# Editing a nanobody against a YjgF-like protein

The target is a YjgF-like protein.

Target sequence: MVQSNTIISTTEAPSAIGPYSQAIKTGHGLIFISGCIPLDPITMKVVGSNGDVAAQTAQCLANLKSVLAASGATVESVVKTTVFIKDMESFGTINEVYAKTFTDHKPARSCVEVSRLPKDVLVEIEAIATVV

Starting nanobody, numbered sequentially along the chain: QVQLQESGGGLVQAGGSLRLSCAVSGSISSIAGVGWYRQAPGKQREFVASIIREGAPKYRDSVKGRFTISRDNAKNTVYLQMNSLKPEDTAVYYCNAILDAGFSPSDDDGYWGQGTQVTVSS

Predicted structure:
Amino acid sequence: MVQSNTIISTTEAPSAIGPYSQAIKTGHGLIFISGCIPLDPITMKVVGSNGDVAAQTAQCLANLKSVLAASGATVESVVKTTVFIKDMESFGTINEVYAKTFTDHKPARSCVEVSRLPKDVLVEIEAIATVV
Amino acid sequence: QVQLQESGGGLVQAGGSLRLSCAVSGSISSIAGVGWYRQAPGKQREFVASIIREGAPKYRDSVKGRFTISRDNAKNTVYLQMNSLKPEDTAVYYCNAILDAGFSPSDDDGYWGQGTQVTVSS
């Protein structure tokens, strides 16, 4: 049986710059959110391009929140995050910013260091959410 | 390498219209989109409008409804149609490449046109 999926699209988050959707919401209420990088949703320029990993993490999380809202979800709907980072020595700083969004509600998480991220950003965050 | 060249600027009375062009050449496949910016004397450069290959156009609030960005892929040209021009729209207008995901922010900063002057008289 083919489930009816909804393509999530919002102007409040960066437009897709390739063959992907900002998110897909399944007929069962699972929401798969594409990795958010720290692009300004209006200018499409990297926020914190001077290497400010805290500013980049904050923008990733802001973009994630916008996609969640467009999906009919909230931060509390998130059940899994995957945090891709350029440099593990930045983990503490990334965590401090991340904790401001995921305060009481803490999804399952993987964090991995990667060789390179799109637009040479320092952090990318993808998420899976569910709604009832 | 990507090269951008603006044209279509000029002197126009308030309420008038101009159409700016941004011709893009070189490694065209590297381009995800084009942004228009403007800079008035003594002010910081500010965003005006952008268009992404797959997305809806985006605009600065003060130009919404008056300016329209569009593209002609056959000519590799992006246009900024500016209607109902006001003296505060007076500036040098620049186009800037928005490069694909495999490029860095410093690569984006390296691909600006030389600018075209728009002067709106009262």

All structures here are predicted, and each verdict on binding is computed from them rather than measured.

## 1. Positions 58 and 107

The first candidate changes K to F at position 58 and D to N at position 107. Binder K58, in CDR2, hydrogen-bonds to the backbone of target P41 and rests against I42; binder D107, in CDR3, has no lasting contact. The modelled interface deteriorates sharply. No reliable binding pose emerges, and either edit could be responsible.

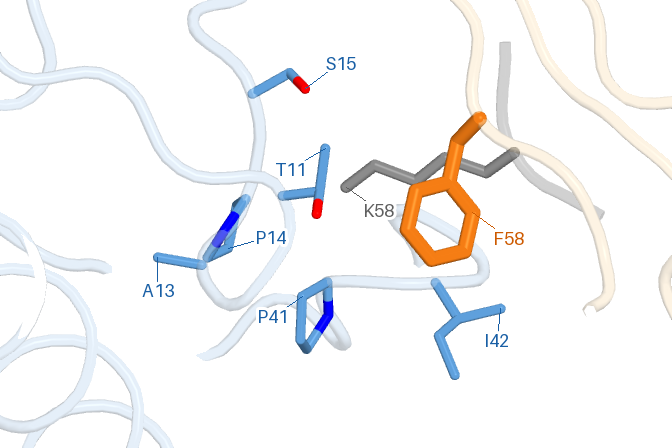
K to F at position 58 near target P41 and I42, with the old side chain gray, the new one orange and target residues blue. Dashes in these pictures mark polar contacts in a single prediction; the description keeps to bonds found in a majority of the models.

## 2. Position 107

This candidate changes only D to N at position 107, removing a charge with no steady target partner. It underperforms the starting design in silico. Its placement is uncertain, but the milder loss suggests that binder F58 adds to the damage in candidate 1.

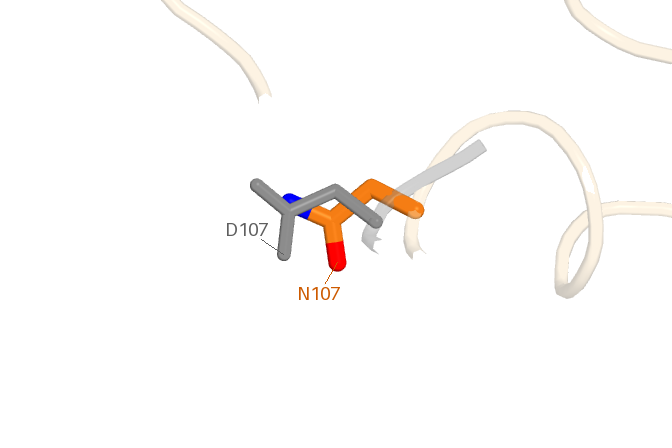
D to N at position 107, with no target residue close enough to draw.

## 3. Position 33

The edit is G to L at position 33, a CDR1 site without a persistent target contact. The candidate comes out far behind in the prediction. With no dependable pose, contacts cannot explain why.

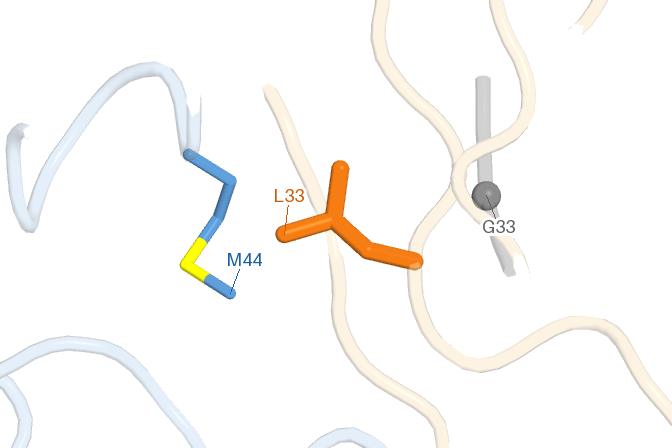
G to L at position 33, beside target M44.

## 4. Positions 102 and 103

CDR3 receives G to M at position 102 and F to V at position 103. The glycine's backbone hydrogen-bonds to target R116, while the phenylalanine grazes target R116, K119 and D120. The modelled interaction gets much weaker. The pose is unresolved; losing glycine's flexibility may matter, but neither edit is isolated.

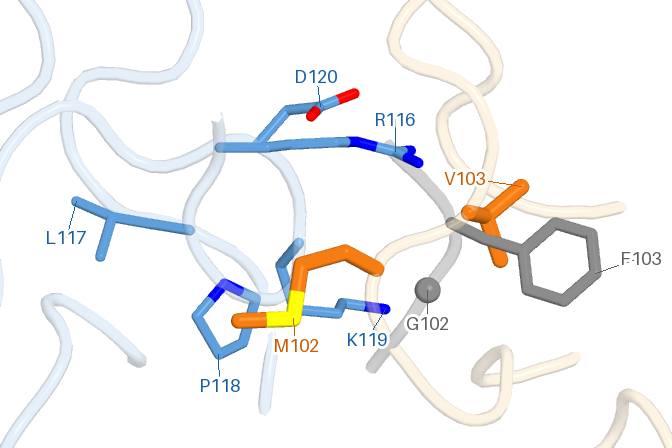
G to M at position 102 and F to V at position 103, overlaid on the parent's pose near target R116, K119 and D120.

## 5. Position 103

Changing F to R at position 103 replaces that lightly touching ring with a positive charge. This is expected to reduce affinity greatly. No clear pose results, though the losses with both valine and arginine hint that the ring supports the loop's shape.

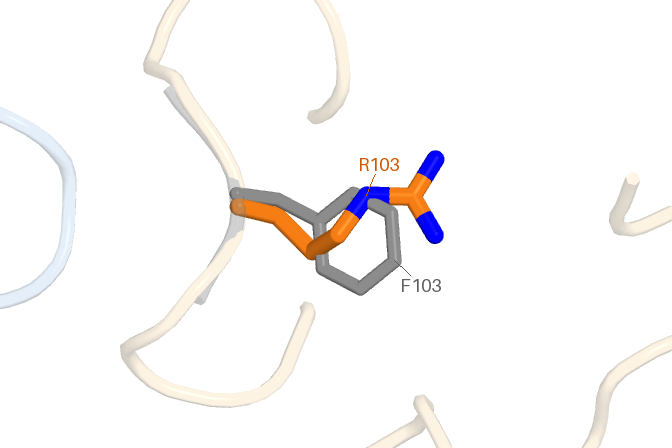
F to R at position 103, with no target residue within drawing range.

## 6. Positions 52 and 58

Here I to R at position 52 accompanies K to F at position 58. The isoleucine lies against target M44, and the lysine meets target P41 and I42. In silico, the pair underperforms badly. The binder cannot be placed with confidence, leaving the cause open.

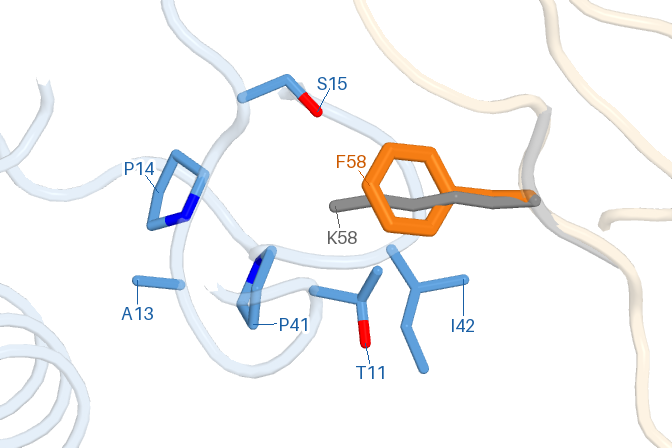
K to F at position 58, overlaid on the parent's pose near target P41 and I42.

## 7. Positions 58 and 100

Now K to F at position 58 comes with D to G at position 100. The lysine contacts target P41 and I42, whereas the aspartate only brushes target I17 and K119. The modelled interface deteriorates severely, leaving no trustworthy pose to interpret. The starting design remains the parent.

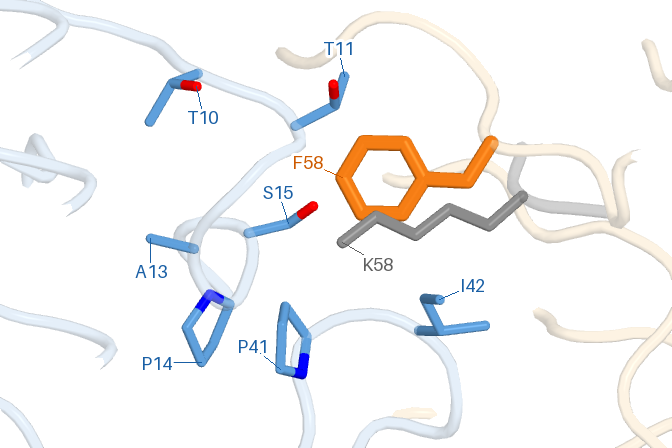
K to F at position 58, with target residues including T11, P41 and I42.

## 8. Positions 33 and 52

This candidate combines G to L at position 33 with I to R at position 52. The glycine has no steady partner, and the isoleucine touches target M44. The combination comes out ahead in the prediction and becomes the parent.

The pose shifts. Binder L33 settles against target T43 and M44, while binder R52 hydrogen-bonds to the target backbone at T11, A13 and P41 and leans on T11 and S15. Binder K58 trades its bond to target P41 for a salt bridge with target E12.

The edits appear to depend on each other. Leucine plausibly takes over the hydrophobic contact with the methionine, while arginine donates hydrogen bonds to exposed loop carbonyls. That would explain why leucine without arginine loses in candidate 3, as does arginine without leucine in candidate 6.

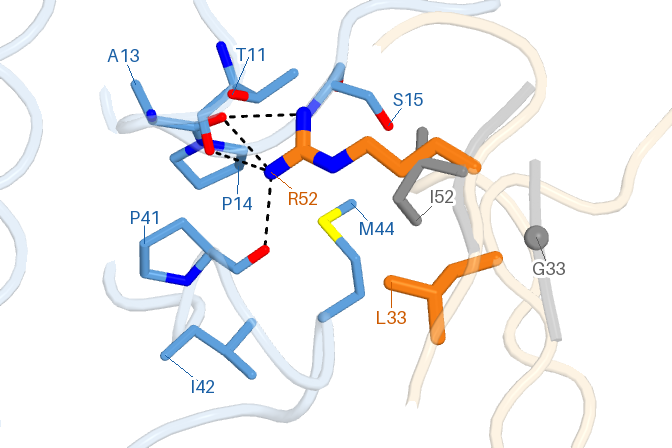
I to R at position 52 and G to L at position 33 near target T11, A13, P41 and M44, with the old binder overlaid on the new pose.

## 9. Position 32

An edit of A to S at position 32 adds a hydroxyl to a side chain that sits against target I17. The modelled interaction gets weaker. Serine holds no steady contact, and binder D100 also loses touch with target I17. A polar group probably suits this hydrophobic spot poorly, and new contacts with target K45 do not appear to compensate.

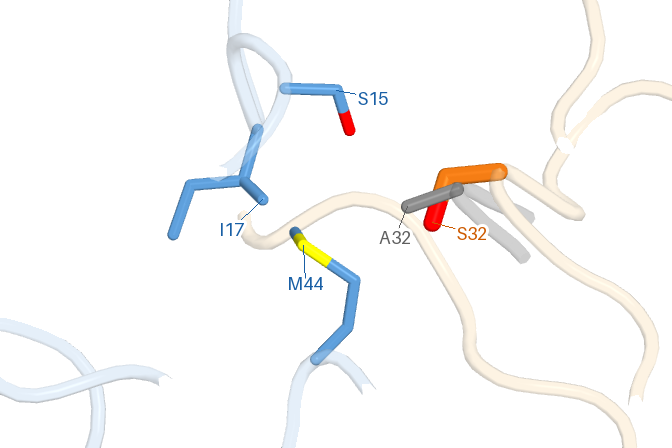
A to S at position 32, near target S15, I17 and M44.

## 10. Positions 50 and 101

The edits are S to V at position 50 and A to G at position 101. The serine hydrogen-bonds to the backbone of target I42, and the alanine rests on target K119. Together they are expected to reduce affinity. Valine, lacking a hydroxyl, merely skims target I42, and glycine only grazes target I17 and G18. The lost bond, the lost methyl group or both could be responsible.

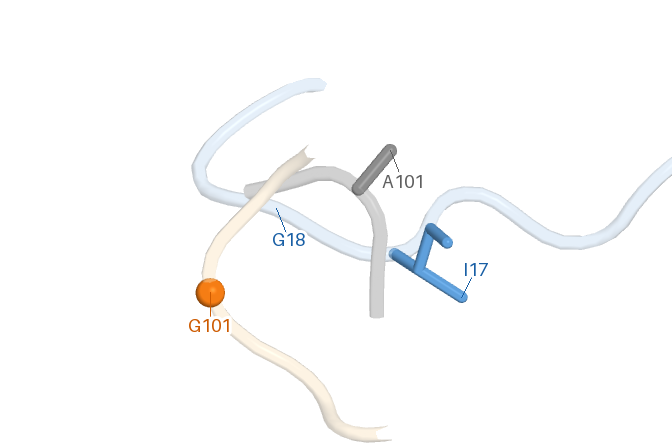
A to G at position 101 near target I17 and G18, with the old binder overlaid on the new pose.

## 11. Position 29

Changing S to F at position 29 enlarges a CDR1 residue that scarcely reaches target I17. The prediction puts this candidate far behind the parent. The ring may disturb the loop, but there is no reliable pose to confirm it.

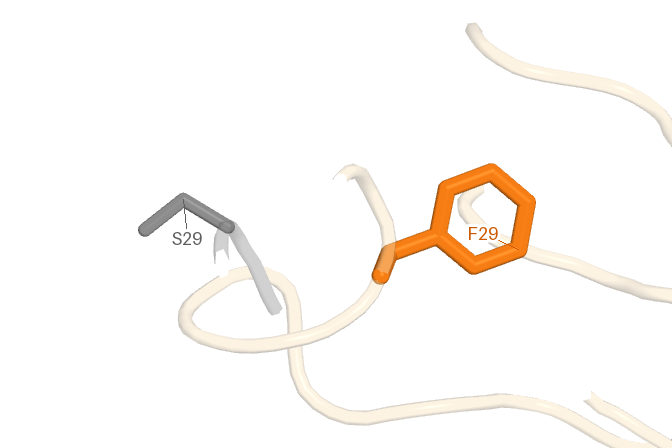
S to F at position 29, overlaid on the parent's pose, with no target residue near enough to draw.

## 12. Position 58

The edit K to F at position 58 is now made alone, removing the lysine that pairs with target E12. The modelled interface improves, and the edit is carried forward.

The ring lies against target I42, a suitable hydrophobic partner. Binder Y37 and N96 gain contacts with target K45, and binder A101 forms a backbone-to-backbone hydrogen bond with target I17. Context probably explains the contrast with candidates 1, 6 and 7: in the shifted pose, binder R52 already supplies the bond to target P41. This candidate differs from candidate 6 only by binder L33, which shows how much the leucine matters.

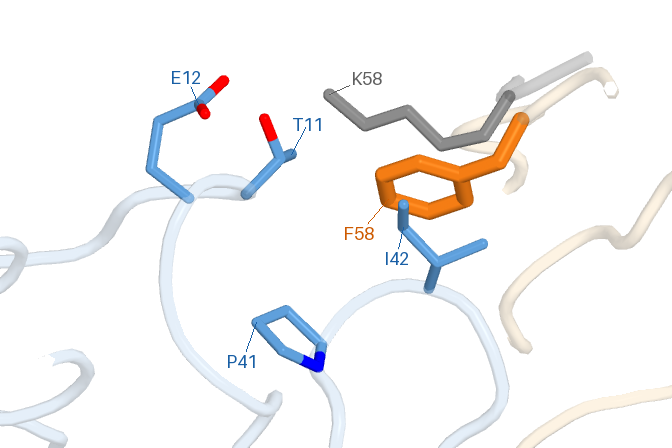
K to F at position 58, beside target T11, E12, P41 and I42.

## 13. Positions 100 and 107

This candidate makes D to V at position 100 and D to W at position 107, whose aspartates touch target I17 and V46, respectively. It underperforms in silico. Valine keeps the contact with target I17, but tryptophan finds no stable partner. That points tentatively to the bulky ring, although the edits are not separated.

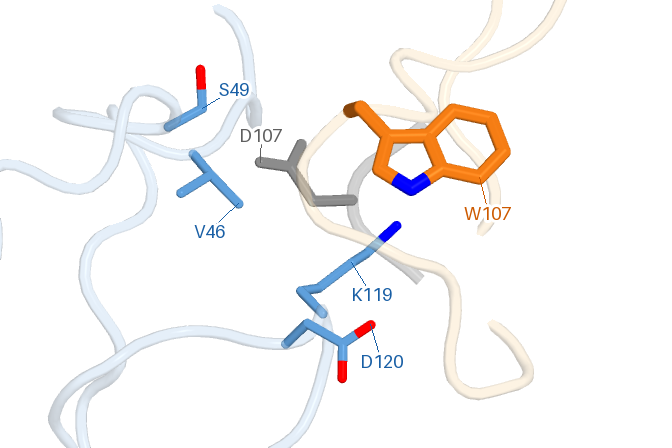
D to W at position 107, near target V46, S49, K119 and D120.

## 14. Position 107

The edit D to N at position 107 returns, with the aspartate now resting against target V46. The modelled interaction gets stronger, making this the new parent. Binder N107 hydrogen-bonds through its own backbone to target K119, so the neutral side chain may act indirectly by letting CDR3 settle differently. Given the loss in candidate 2, the benefit seems to require the remodelled interface.

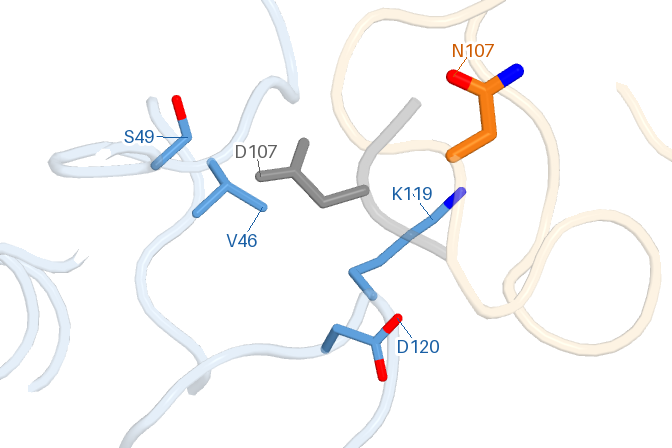
D to N at position 107, near target V46, S49, K119 and D120.

## 15. Positions 52 and 58

The edits R to I at position 52 and F to K at position 58 restore the starting residues. The arginine bonds to the target backbone at T11, A13 and P41, and the phenylalanine covers target I42. The reversal is expected to reduce affinity substantially.

Isoleucine only brushes target S15, and binder A101 loses its hold on target I17. Lysine touches target I42 and bonds to the target backbone at T11 and P41, yet apparently cannot replace the arginine and ring together.

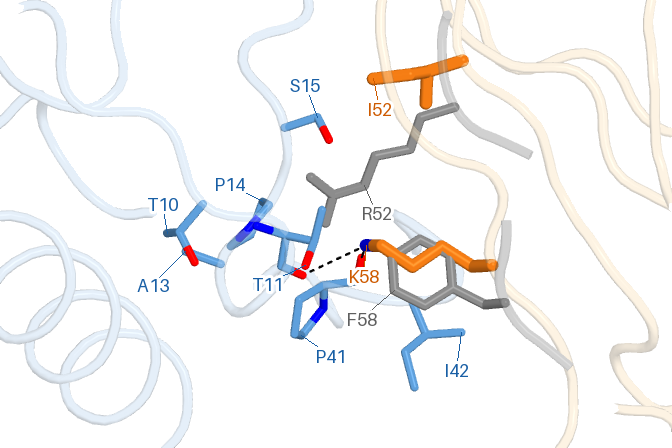
R to I at position 52 and F to K at position 58, near target T11, A13, S15, P41 and I42.

## 16. Positions 58 and 104

Here F to L at position 58 joins S to G at position 104. The ring contacts target I42, and the serine's backbone hydrogen-bonds to target K119. The modelled interface deteriorates greatly, and no convincing pose remains. A smaller hydrophobic surface or a floppier CDR3 could each contribute.

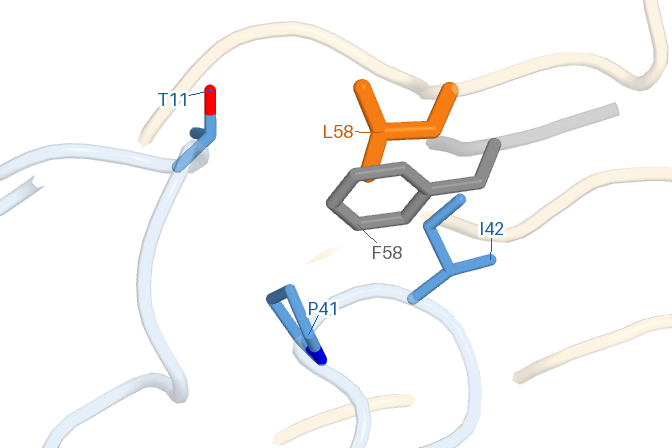
F to L at position 58, beside target T11, P41 and I42.

## What this target wants from a binder

Candidate 14 is the best design, far ahead of the start in the prediction. It carries G to L at position 33, I to R at position 52, K to F at position 58 and D to N at position 107.

Its sequence: QVQLQESGGGLVQAGGSLRLSCAVSGSISSIALVGWYRQAPGKQREFVASIRREGAPFYRDSVKGRFTISRDNAKNTVYLQMNSLKPEDTAVYYCNAILDAGFSPSNDDGYWGQGTQVTVSS

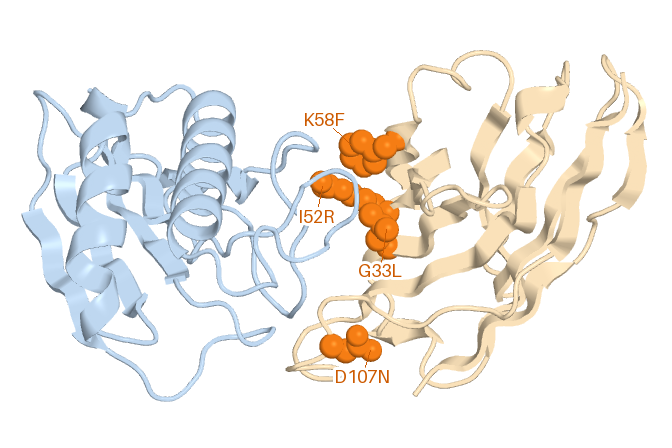
The whole final complex, with the target pale blue, the binder pale orange and side chains that differ from the start as orange spheres.

The site consists of loops offering exposed backbone and hydrophobic side chains. The predictions favor a binder that pairs a long hydrogen-bond donor, R52, for the target backbone at T11, A13 and P41 with an aliphatic residue, L33, for target T43 and M44. Once that pair is present, they favor an aromatic ring at position 58, which joins binder F47 against target I42.

In CDR3, the favored arrangement has a neutral amide at position 107 and uses the binder's backbone to hold target K119 and I17, while binder D109 forms a salt bridge with target K45.

The predictions also favor keeping the binder's small, nonpolar A32 and, less certainly, its S50 hydroxyl and F103 ring. They argue against a bulky ring at position 29 and possibly at 107, and against introducing L33 or F58 without the partners that support the shifted pose.